A tyrosine sits in a loop of the chemotaxis protein CheW from Lachnospiraceae, just past a short helix bearing an isoleucine and a valine. This protein, or possibly one domain of it, is our target, and our binder is a helical miniprotein of 65 residues.

Target sequence: MEDIKPIIFKLNNEEYGIDISLVNAIEPAQHTVRIPNAPNHIKGIINLRGEIIPVFSLRSKFNLPEAQEDNIERKIIVTNIKKMPIALEVDMVSEIQSIDKMNITDVPPIVKSYDTLYIKSIAKVDSNIVIILNTEKLMSDEEQDNIAVFMENQ

Starting binder: MIEEIKKLLKKAPKNSPAIAFIIAYVIAKEQGFEITDEQFKYYASNEENLYEFFREVYKFIEEKQ

A model of the two together, with the target as the first chain:
């Protein structure tokens, strides 16, 4: 198991991490254009410097309560999933930390069920738990196909 | 130490049962809590069984004190 260097962010007071090598940009949250009949977990689209990017709701995917509408510290983490740029809306970005492999526990295969493939590992940082995401597993193959078709029509 | 484990369990996602289950399972397994694949499937099958899992993990942790 190797050390990791995630960008750490918050959703509903819990900490999550995405390897910094997978992050293209971190931007302040901006007005999302809502579109009828958007695929599951797609909040809408944004225009980021001329590029139209779908906004994927991690809160929806993780079955978390909706964010307060007037927050404040929300950010967009832009990443690529199978070569498609995706904006992940988060409550707050904390910082980037290197985490020793001794503080990282991989999720055992039996735990990687149909609803949790997106969890790569659990890290301990100080007295907190950080859920390290596998971004390539955030979307099922069906979800990715639906989003790709959706984006072709935008 | 048990108190450290209790702190970790409190930081699991409150409204995401699947994530909470995985965190509790990983932490409990690190402390020597063992379940079979069949038990895992049972506990993961619905929220009532997940709640039962949390009680068993908590009981196990308390017994180690």
């Amino acid at each position: 198991m190797e050390d990791i260097k995630p960008i750490i962010f918050k959703l509903n007071n819990e900490e999550y991490g995405i390897d910094i090598s997978l992050v293209n940009a971190i931007e302040p949250a901006q007005h999302t254009v809502r579109i009828p009949n958007a695929p599951n977990h797609i909040k809408g689209i944004i225009n980021l410097r001329g590029e139209i990017i779908p906004v994927f709701s991690l809160r929806s995917k993780f079955n978390l309560p909706e964010a307060q509408e007037d927050n404040i510290e929300r950010k967009i983490i832009v990443t690529n999933i199978k070569k498609m740029p995706i904006a992940l809306e988060v409550d707050m970005v904390s910082e980037i930390q290197s985490i020793d492999k001794m503080n990282i526990t991989d999720v055992p295969p039996i735990v990687k069920s149909y609803d949790t493939l997106y969890i790569k590992s659990i890290a301990k940082v100080d007295s907190n738990i950080v859920i390290i995401l596998n971004t390539e597993k955030l979307m099922s193959d069906e979800e990715q196909d639906n989003i790709a078709v959706f984006m072709e029509n935008q | 130490m048990i108190e450290e484990i209790k702190k970790l369990l409190k930081k699991a996602p409150k409204n995401s049962p699947a994530i909470a289950f995985i965190i509790a399972y990983v932490i409990a397994k690190e402390q020597g809590f063992e379940i079979t694949d069949e038990q895992f499937k049972y506990y993961a099958s619905n929220e009532e069984n997940l709640y039962e899992f949390f009680r068993e993990v908590y009981k196990f942790i308390e017994e180690k004190q």

Every structure and binding effect here is inferred by computation, and none has been observed in an experiment. Each round edits the reference, meaning the best binder so far, and is judged against it. The starting binder, our first reference, cannot be placed on the target with confidence.

## Round 1: Helices 2 and 3

What happens if we make I19D and I27V in the binder's helix 2, with F40I in helix 3? The variant comes out behind in the prediction. All three edits reduce hydrophobic bulk, and one adds a charge, but neither design docks convincingly, so contacts cannot tell us why.

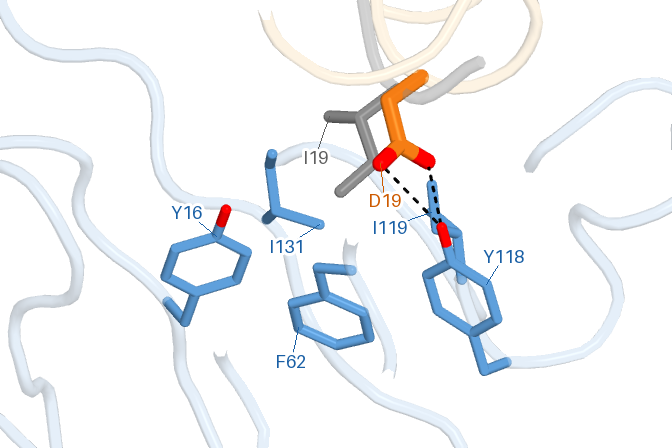
I19D near target Tyr16, Phe62 and Tyr118, with the old side chain gray, the new one orange and the target's residues blue. These views use one predicted model apiece and draw its polar contacts as dashes; the text follows the consensus of the predictions, so the two can differ.

## Round 2: Three rings

Suppose we add rings to the first three helices with L8F, I23Y and D37H? Predicted binding is weaker. Large rings can fill gaps at an interface, but the binder's placement remains uncertain, and no single edit can be blamed.

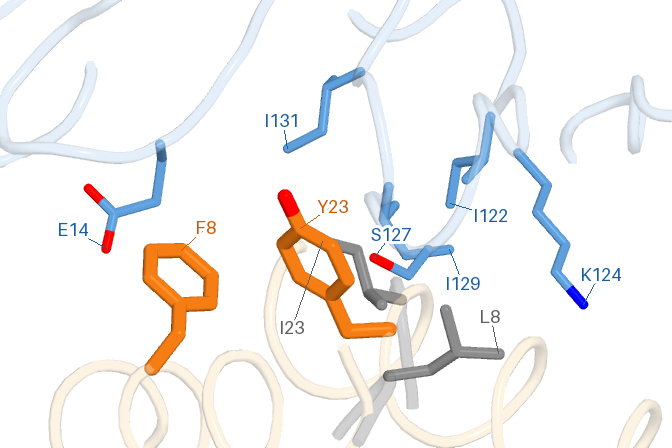
I23Y and L8F with target Glu14, Ile122, Ile129 and Ile131.

## Round 3: Position 30

What about E30A alone, which removes a negative charge from helix 2? It is expected to hurt. Alanine gives up glutamate's ability to form salt bridges and hydrogen bonds, though without a reliable complex we cannot point to a lost partner.

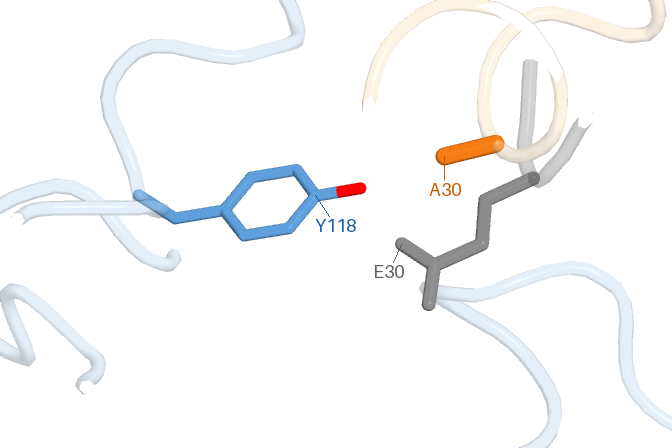
E30A near target Tyr118, with the old binder laid onto the new pose.

## Round 4: Position 27

How much can I27L matter, when it only moves a branch in one side chain of helix 2? The binder is predicted to bind far more tightly. It now takes up a definite position, with its Leu27 against Ile129 on a target strand.

Leucine branches farther from the backbone than isoleucine or valine and is more comfortable in a helix, so better shape or a steadier helix may be responsible. I27L is carried forward in the new reference.

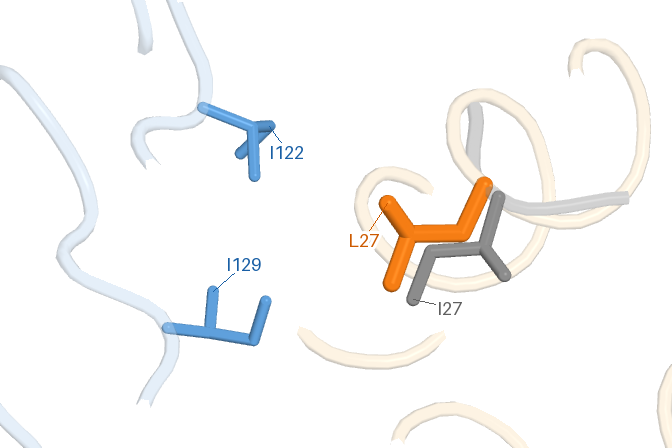
I27L with target Ile122 and Ile129.

## Round 5: Rearranging the aromatics

What do we get from K7F in helix 1, F21Y in helix 2 and F40I in helix 3? The predicted effect is negative. Binder Phe40 lies against target Ile110, Val111 and Tyr114, the tyrosine we began with, whereas the smaller isoleucine misses Tyr114. Residue 21 shifts from Tyr114 to Val111, and residue 7 has no lasting contact either way.

Binder Ala18 and Ile22 also leave Tyr114, and Ile19 leaves target Tyr118. New contacts with target Val107 and Ile129 apparently do not make up for uncovering these rings.

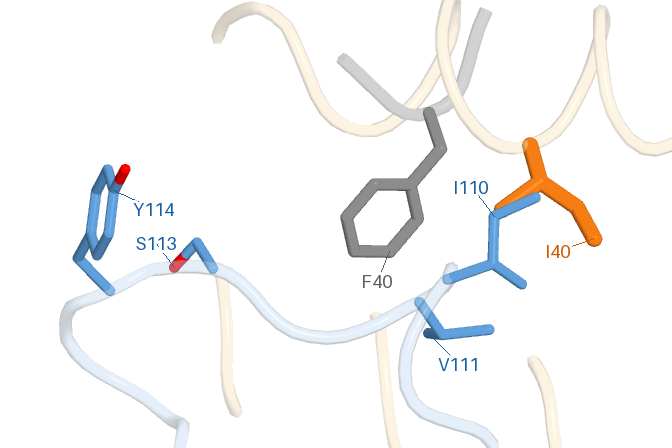
F40I with target Ile110, Val111, Ser113 and Tyr114.

## Round 6: Positions 18, 23 and 50

How does the binder fare with A18L and I23V in helix 2, plus L50R in helix 4? It is predicted to bind more weakly. Residue 18 trades target Tyr114 for Thr116, valine at 23 keeps target Ile131, and arginine at 50 loses leucine's faint touch on Tyr114.

Binder Lys29 gains target Pro108, but Phe21 and Ile22 come away from Tyr114. Again, loosening the cover over that ring is a plausible cost.

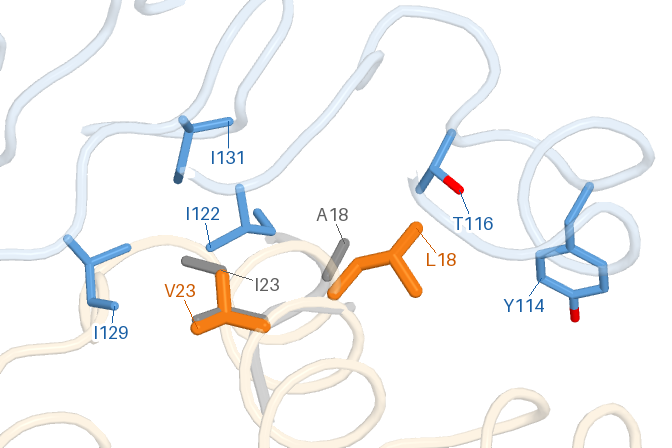
I23V and A18L with target Tyr114, Thr116, Ile122, Ile129 and Ile131.

## Round 7: Positions 1, 18 and 25

What follows from M1Q at the amino terminus, with A18T and Y25A in helix 2? The variant falls far behind in the prediction and no longer docks reliably. In the reference, Met1 touches target Lys124, Ala18 meets Tyr114, and Tyr25 spreads across target Pro108, Ile110 and Val111. Alanine cannot span that nonpolar patch, which makes Y25A a suspect, although it is not tested alone.

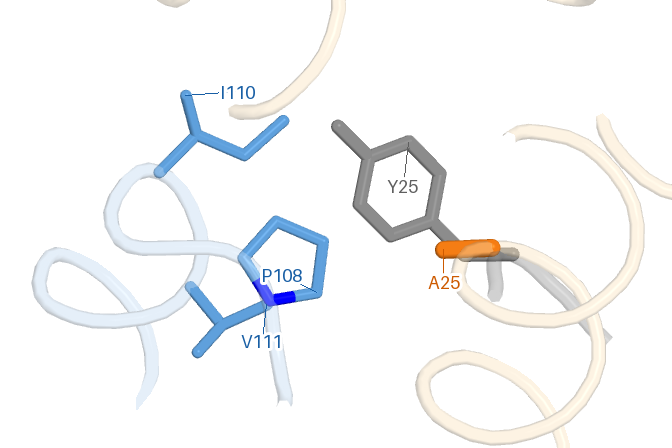
Y25A with target Pro108, Ile110 and Val111.

## Round 8: Three modest changes

Do A18G, D37E and R55K, in helices 2, 3 and 4, make a difference? Predicted binding is much weaker, and the placement becomes uncertain. Glycine removes the methyl group that meets target Tyr114 and makes a helix more flexible. Glutamate lengthens a side chain that rests on target Ile110. Binder Arg55 has no regular partner on the target, so the other two edits are likelier causes.

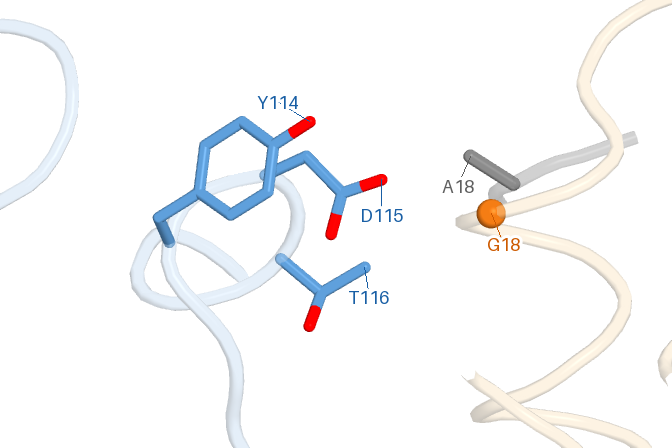
A18G with target Tyr114, Asp115 and Thr116.

## Round 9: The loop before helix 2

And if we combine S16P in this loop with I23A and D37E? The predicted effect is strongly negative, with no dependable docking. Binder Ser16 forms a hydrogen bond to the backbone of target Phe62, and proline has no donor to offer. Alanine also shortens the side chain that reaches target Ile131, and position 37 changes beside Ile110 again. We cannot separate these effects.

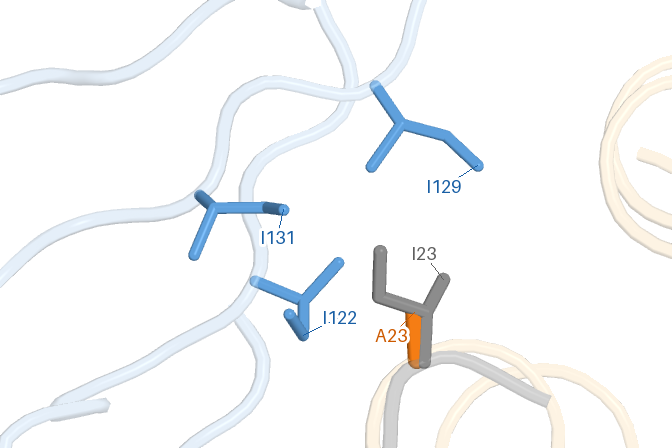
I23A with target Ile122, Ile129 and Ile131.

## Round 10: Position 37

What does D37T do by itself in helix 3? It is expected to hurt a great deal, and the binder loses its defined position. Its Asp37 only rests against target Ile110, which hardly explains so large an effect. Aspartate near the start of a helix can stabilize it, so this residue may support the binder's own shape in a way that threonine and glutamate do not.

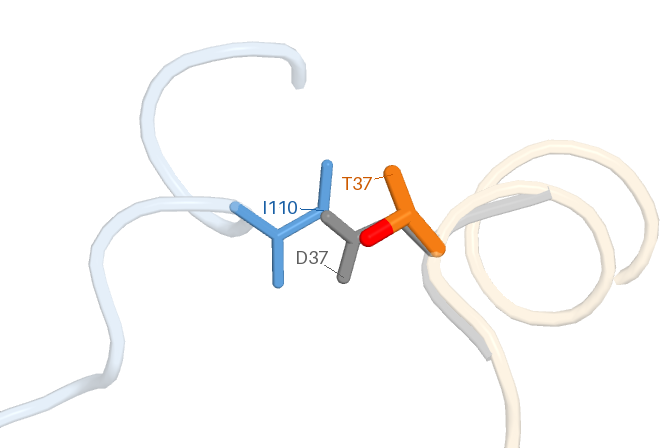
D37T near target Ile110, with the variant laid onto the earlier design's pose.

## Round 11: Position 40

What is the effect of one added hydroxyl, F40Y, in helix 3? The variant is predicted to bind far more weakly and cannot be placed with confidence. Binder Phe40 sits among target Ile110, Val111 and Tyr114. A hydroxyl there may lack room or a hydrogen-bonding partner. Given isoleucine's shorter reach in round 5, the position seems to call for a large, wholly nonpolar ring.

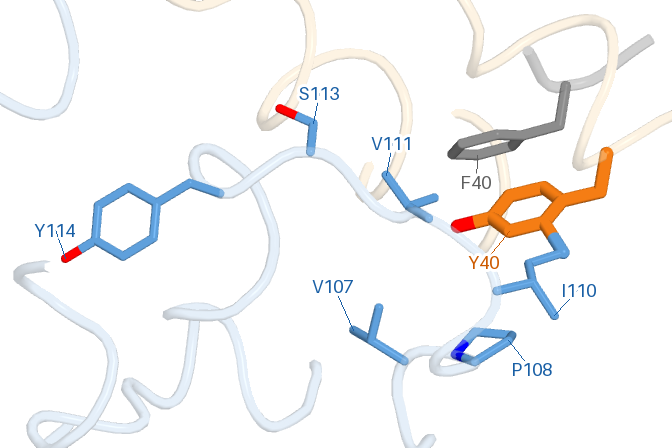
F40Y with target Val107, Pro108, Ile110, Val111, Ser113 and Tyr114.

## Round 12: Proline, leucine and glycine

Where do A18P and I19L in helix 2, with F40G in helix 3, leave us? Far behind in the prediction, with no settled complex. Glycine removes the binder's Phe40 ring altogether, and proline constrains the backbone beside target Tyr114. Leucine reshapes the side chain that meets target Phe62, Tyr118 and Ile119. Any of these could contribute.

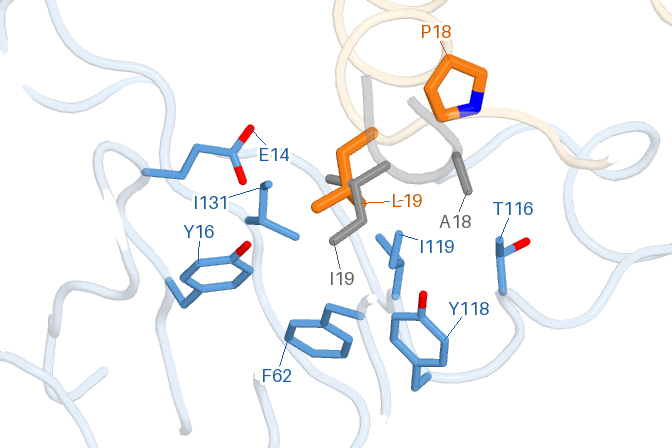
I19L and A18P with target Tyr16, Phe62, Thr116, Tyr118 and Ile119.

## Round 13: Positions 4, 8 and 23

What about E4L and L8V in helix 1, together with I23A? This design comes out ahead in the prediction. Glutamate at 4 only grazes target Ser127 and Ile129, while leucine settles against both, as well as Lys124 and Asn128. Valine at 8 brushes Ile129, and alanine at 23 gives up target Ile131 for light contact with Ile122 and Ile129.

Binder Lys7 gains a hydrogen bond to the backbone of target Ser127, and Asn15 gains one to target Glu14, although Leu27 loses Ile129. Smaller side chains may let helix 1 approach while Leu4 adds nonpolar contact. Evidently I23A, also present in round 9, can be tolerated. All three edits enter the reference.

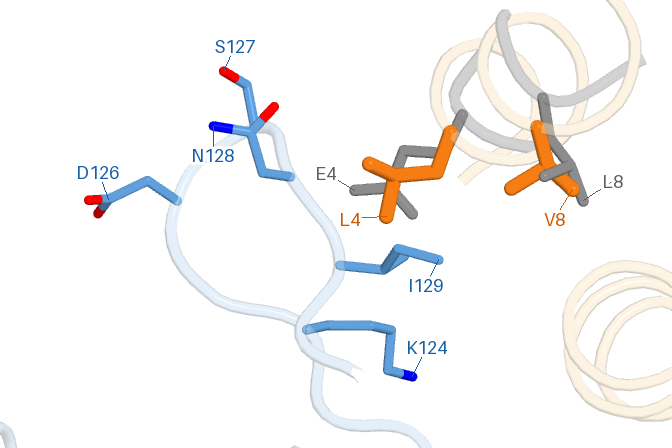
E4L and L8V with target Lys124, Ser127, Asn128 and Ile129.

## Round 14: Positions 16, 29 and 37

How do S16A in the loop, K29Y in helix 2 and D37E play out? Predicted binding is much weaker. Alanine loses serine's hydrogen bond to the backbone of target Phe62 and only skims Phe62 and Leu64. Residues 29 and 37 still meet target Pro108 and Ile110, respectively.

Binder Lys11 gains a salt bridge to target Glu14 as Asn15 stops resting against it. The missing serine bond may matter, but D37E has accompanied large predicted losses before.

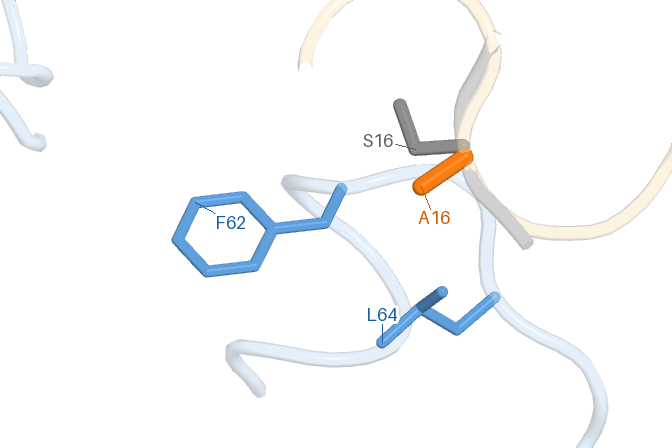
S16A with target Phe62 and Leu64.

## Round 15: Polar side chains

What if we make K7T and K11H in helix 1, and N15R in the following loop? The predicted effect is large and negative. Threonine loses the hydrogen bonds from binder Lys7 to target Asn128 and the Ser127 backbone. Histidine loses the bond from Lys11 to the target's Asn13 backbone and scarcely reaches Glu14.

Arginine at 15 makes a salt bridge to Glu14 and touches target Ile129, but gives up asparagine's bond to target Asn12 and its contact with Leu64. The new charge pair seems a poor exchange for this network.

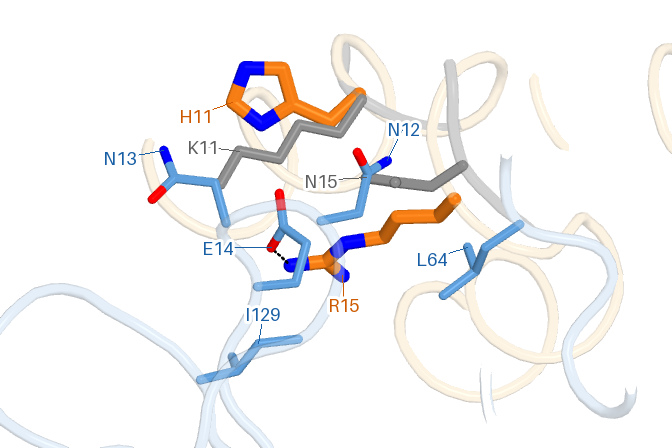
N15R and K11H with target Asn12, Asn13, Glu14, Leu64 and Ile129.

## Round 16: Positions 1, 7 and 50

What comes of M1G at the terminus, K7F in helix 1 and L50Y in helix 4? Together they are expected to hurt. Glycine loses target Lys124, and phenylalanine leans on target Asn128 but cannot replace lysine's hydrogen bonds. Tyrosine at 50 makes no lasting contact.

Binder Val8 sits more firmly on target Ile129, yet Ala18, Phe21 and Ile22 all leave Tyr114. Both the polar bonds and the cover over that ring may count here.

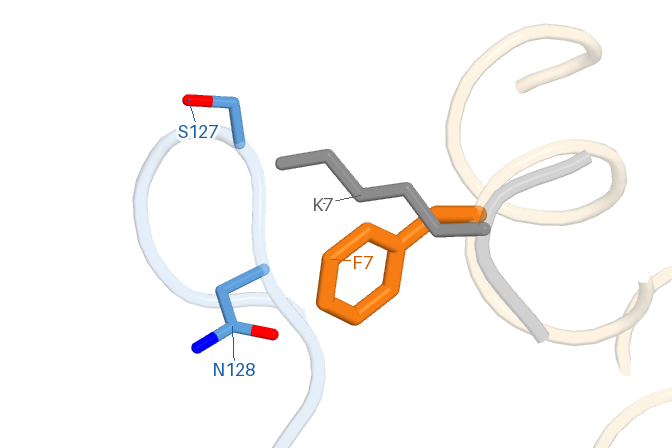
K7F with target Ser127 and Asn128.

## Round 17: Along helix 2

How does helix 2 respond to A18V, I22V and Y25F? Predicted binding is essentially unchanged, and the reference stays. Phenylalanine at 25 keeps target Pro108, Ile110 and Val111, suggesting that the ring matters more than the hydroxyl. Valine at 22 keeps target Val111, Thr116 and Ile119 and exchanges Tyr114 for Val107, while valine at 18 leaves Tyr114 and only brushes Thr116.

So some contact with Tyr114 can go without a predicted cost, perhaps because binder Phe21 and Phe40 remain.

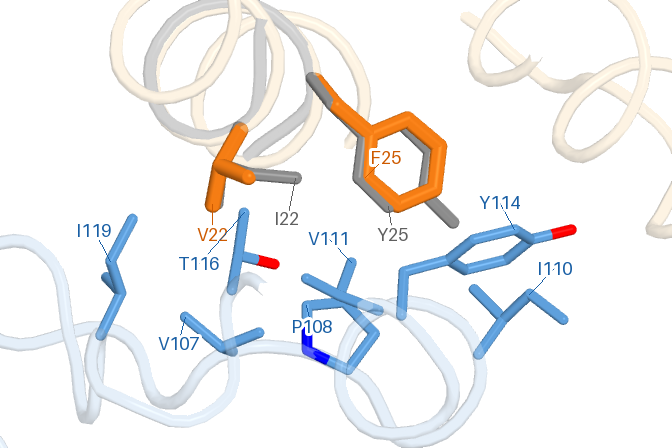
I22V and Y25F with target Val107, Pro108, Ile110, Val111, Tyr114, Thr116 and Ile119.

## Round 18: Positions 11, 20 and 24

What should we expect from K11R in helix 1, with A20M and A24V in helix 2? The binder is predicted to bind more tightly. Arginine exchanges lysine's bond to the target's Asn13 backbone for a salt bridge to Glu14 and a hydrogen bond to Asn128. Methionine reaches Glu14 where alanine falls short, and residue 24 stays clear of the target.

Binder Val8 and Leu27 now rest on target Ile129, while Asn15 leaves Glu14 and Leu4 leaves Ser127. Arginine's broad charged tip plausibly suits these polar partners, though no edit is isolated. All three join the reference.

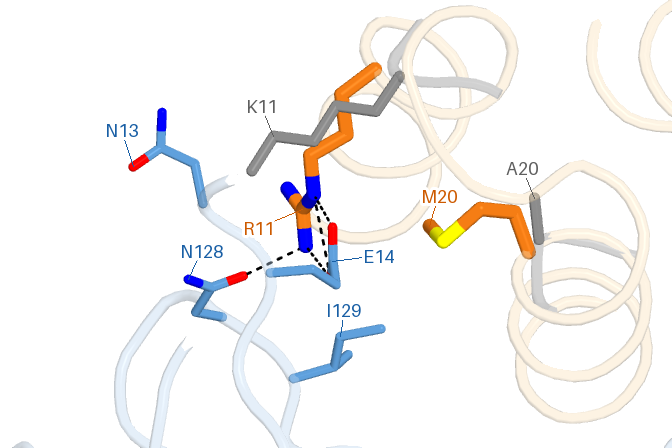
K11R and A20M with target Asn13, Glu14, Asn128 and Ile129.

## Round 19: Position 19

Does I19M, a single hydrophobic swap in helix 2, change anything? The variant comes out behind in the prediction. Methionine meets the same target residues as isoleucine: Tyr16, Phe62, Tyr118, Ile119 and Ile131. Binder Asn15 gains a bond to the target's Asn12 backbone, but Ile22 loses target Val107 and Thr116. Compact, rigid isoleucine may seat the helix better than a long, flexible chain does.

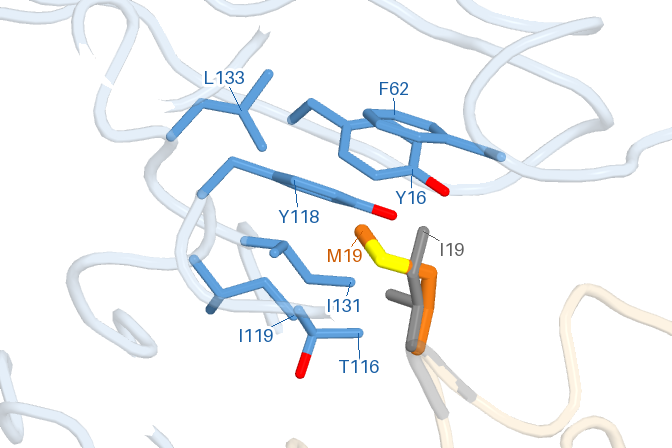
I19M with target Tyr16, Phe62, Tyr118, Ile119 and Ile131.

## What this target asks of a binder

The best design is the reference from round 18, carrying E4L, L8V, K11R, A20M, I23A, A24V and I27L. It has a confidently modelled interface and is predicted to bind far more tightly than the starting binder.

Final binder: MIELIKKVLKRAPKNSPAIMFIAVYVLAKEQGFEITDEQFKYYASNEENLYEFFREVYKFIEEKQ

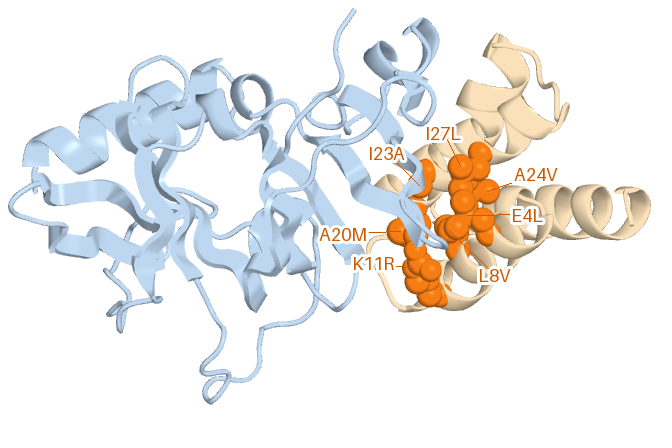
The whole final complex, with the target pale blue, the binder pale orange and side chains that differ from the start as orange spheres.

The predictions favor a nonpolar core built on helix 2. Binder Ile19 fills the site around target Phe62 and Tyr118, Ile22 and Val26 meet target Val107, and an aromatic ring at 25 covers target Pro108, Ile110 and Val111. Binder Ala18, Phe21 and Phe40 gather around target Tyr114, while Leu4, Val8 and Leu27 meet target Ile129.

At the edges, they favor polar side chains of the appropriate reach: binder Ser16 for the target's Phe62 backbone, Lys7 for the Ser127 backbone, Asn15 for Asn12, Arg11 for Glu14 and Asn128, and Glu30 for Thr105 and Lys124.

Single edits give the clearest guidance, favoring leucine over isoleucine at binder position 27 and keeping Ile19, Glu30, Asp37 and Phe40. Combined edits argue more tentatively against glycine or proline at 18, stripping the ring from 25, or removing the hydrogen-bond donors at 7 and 16.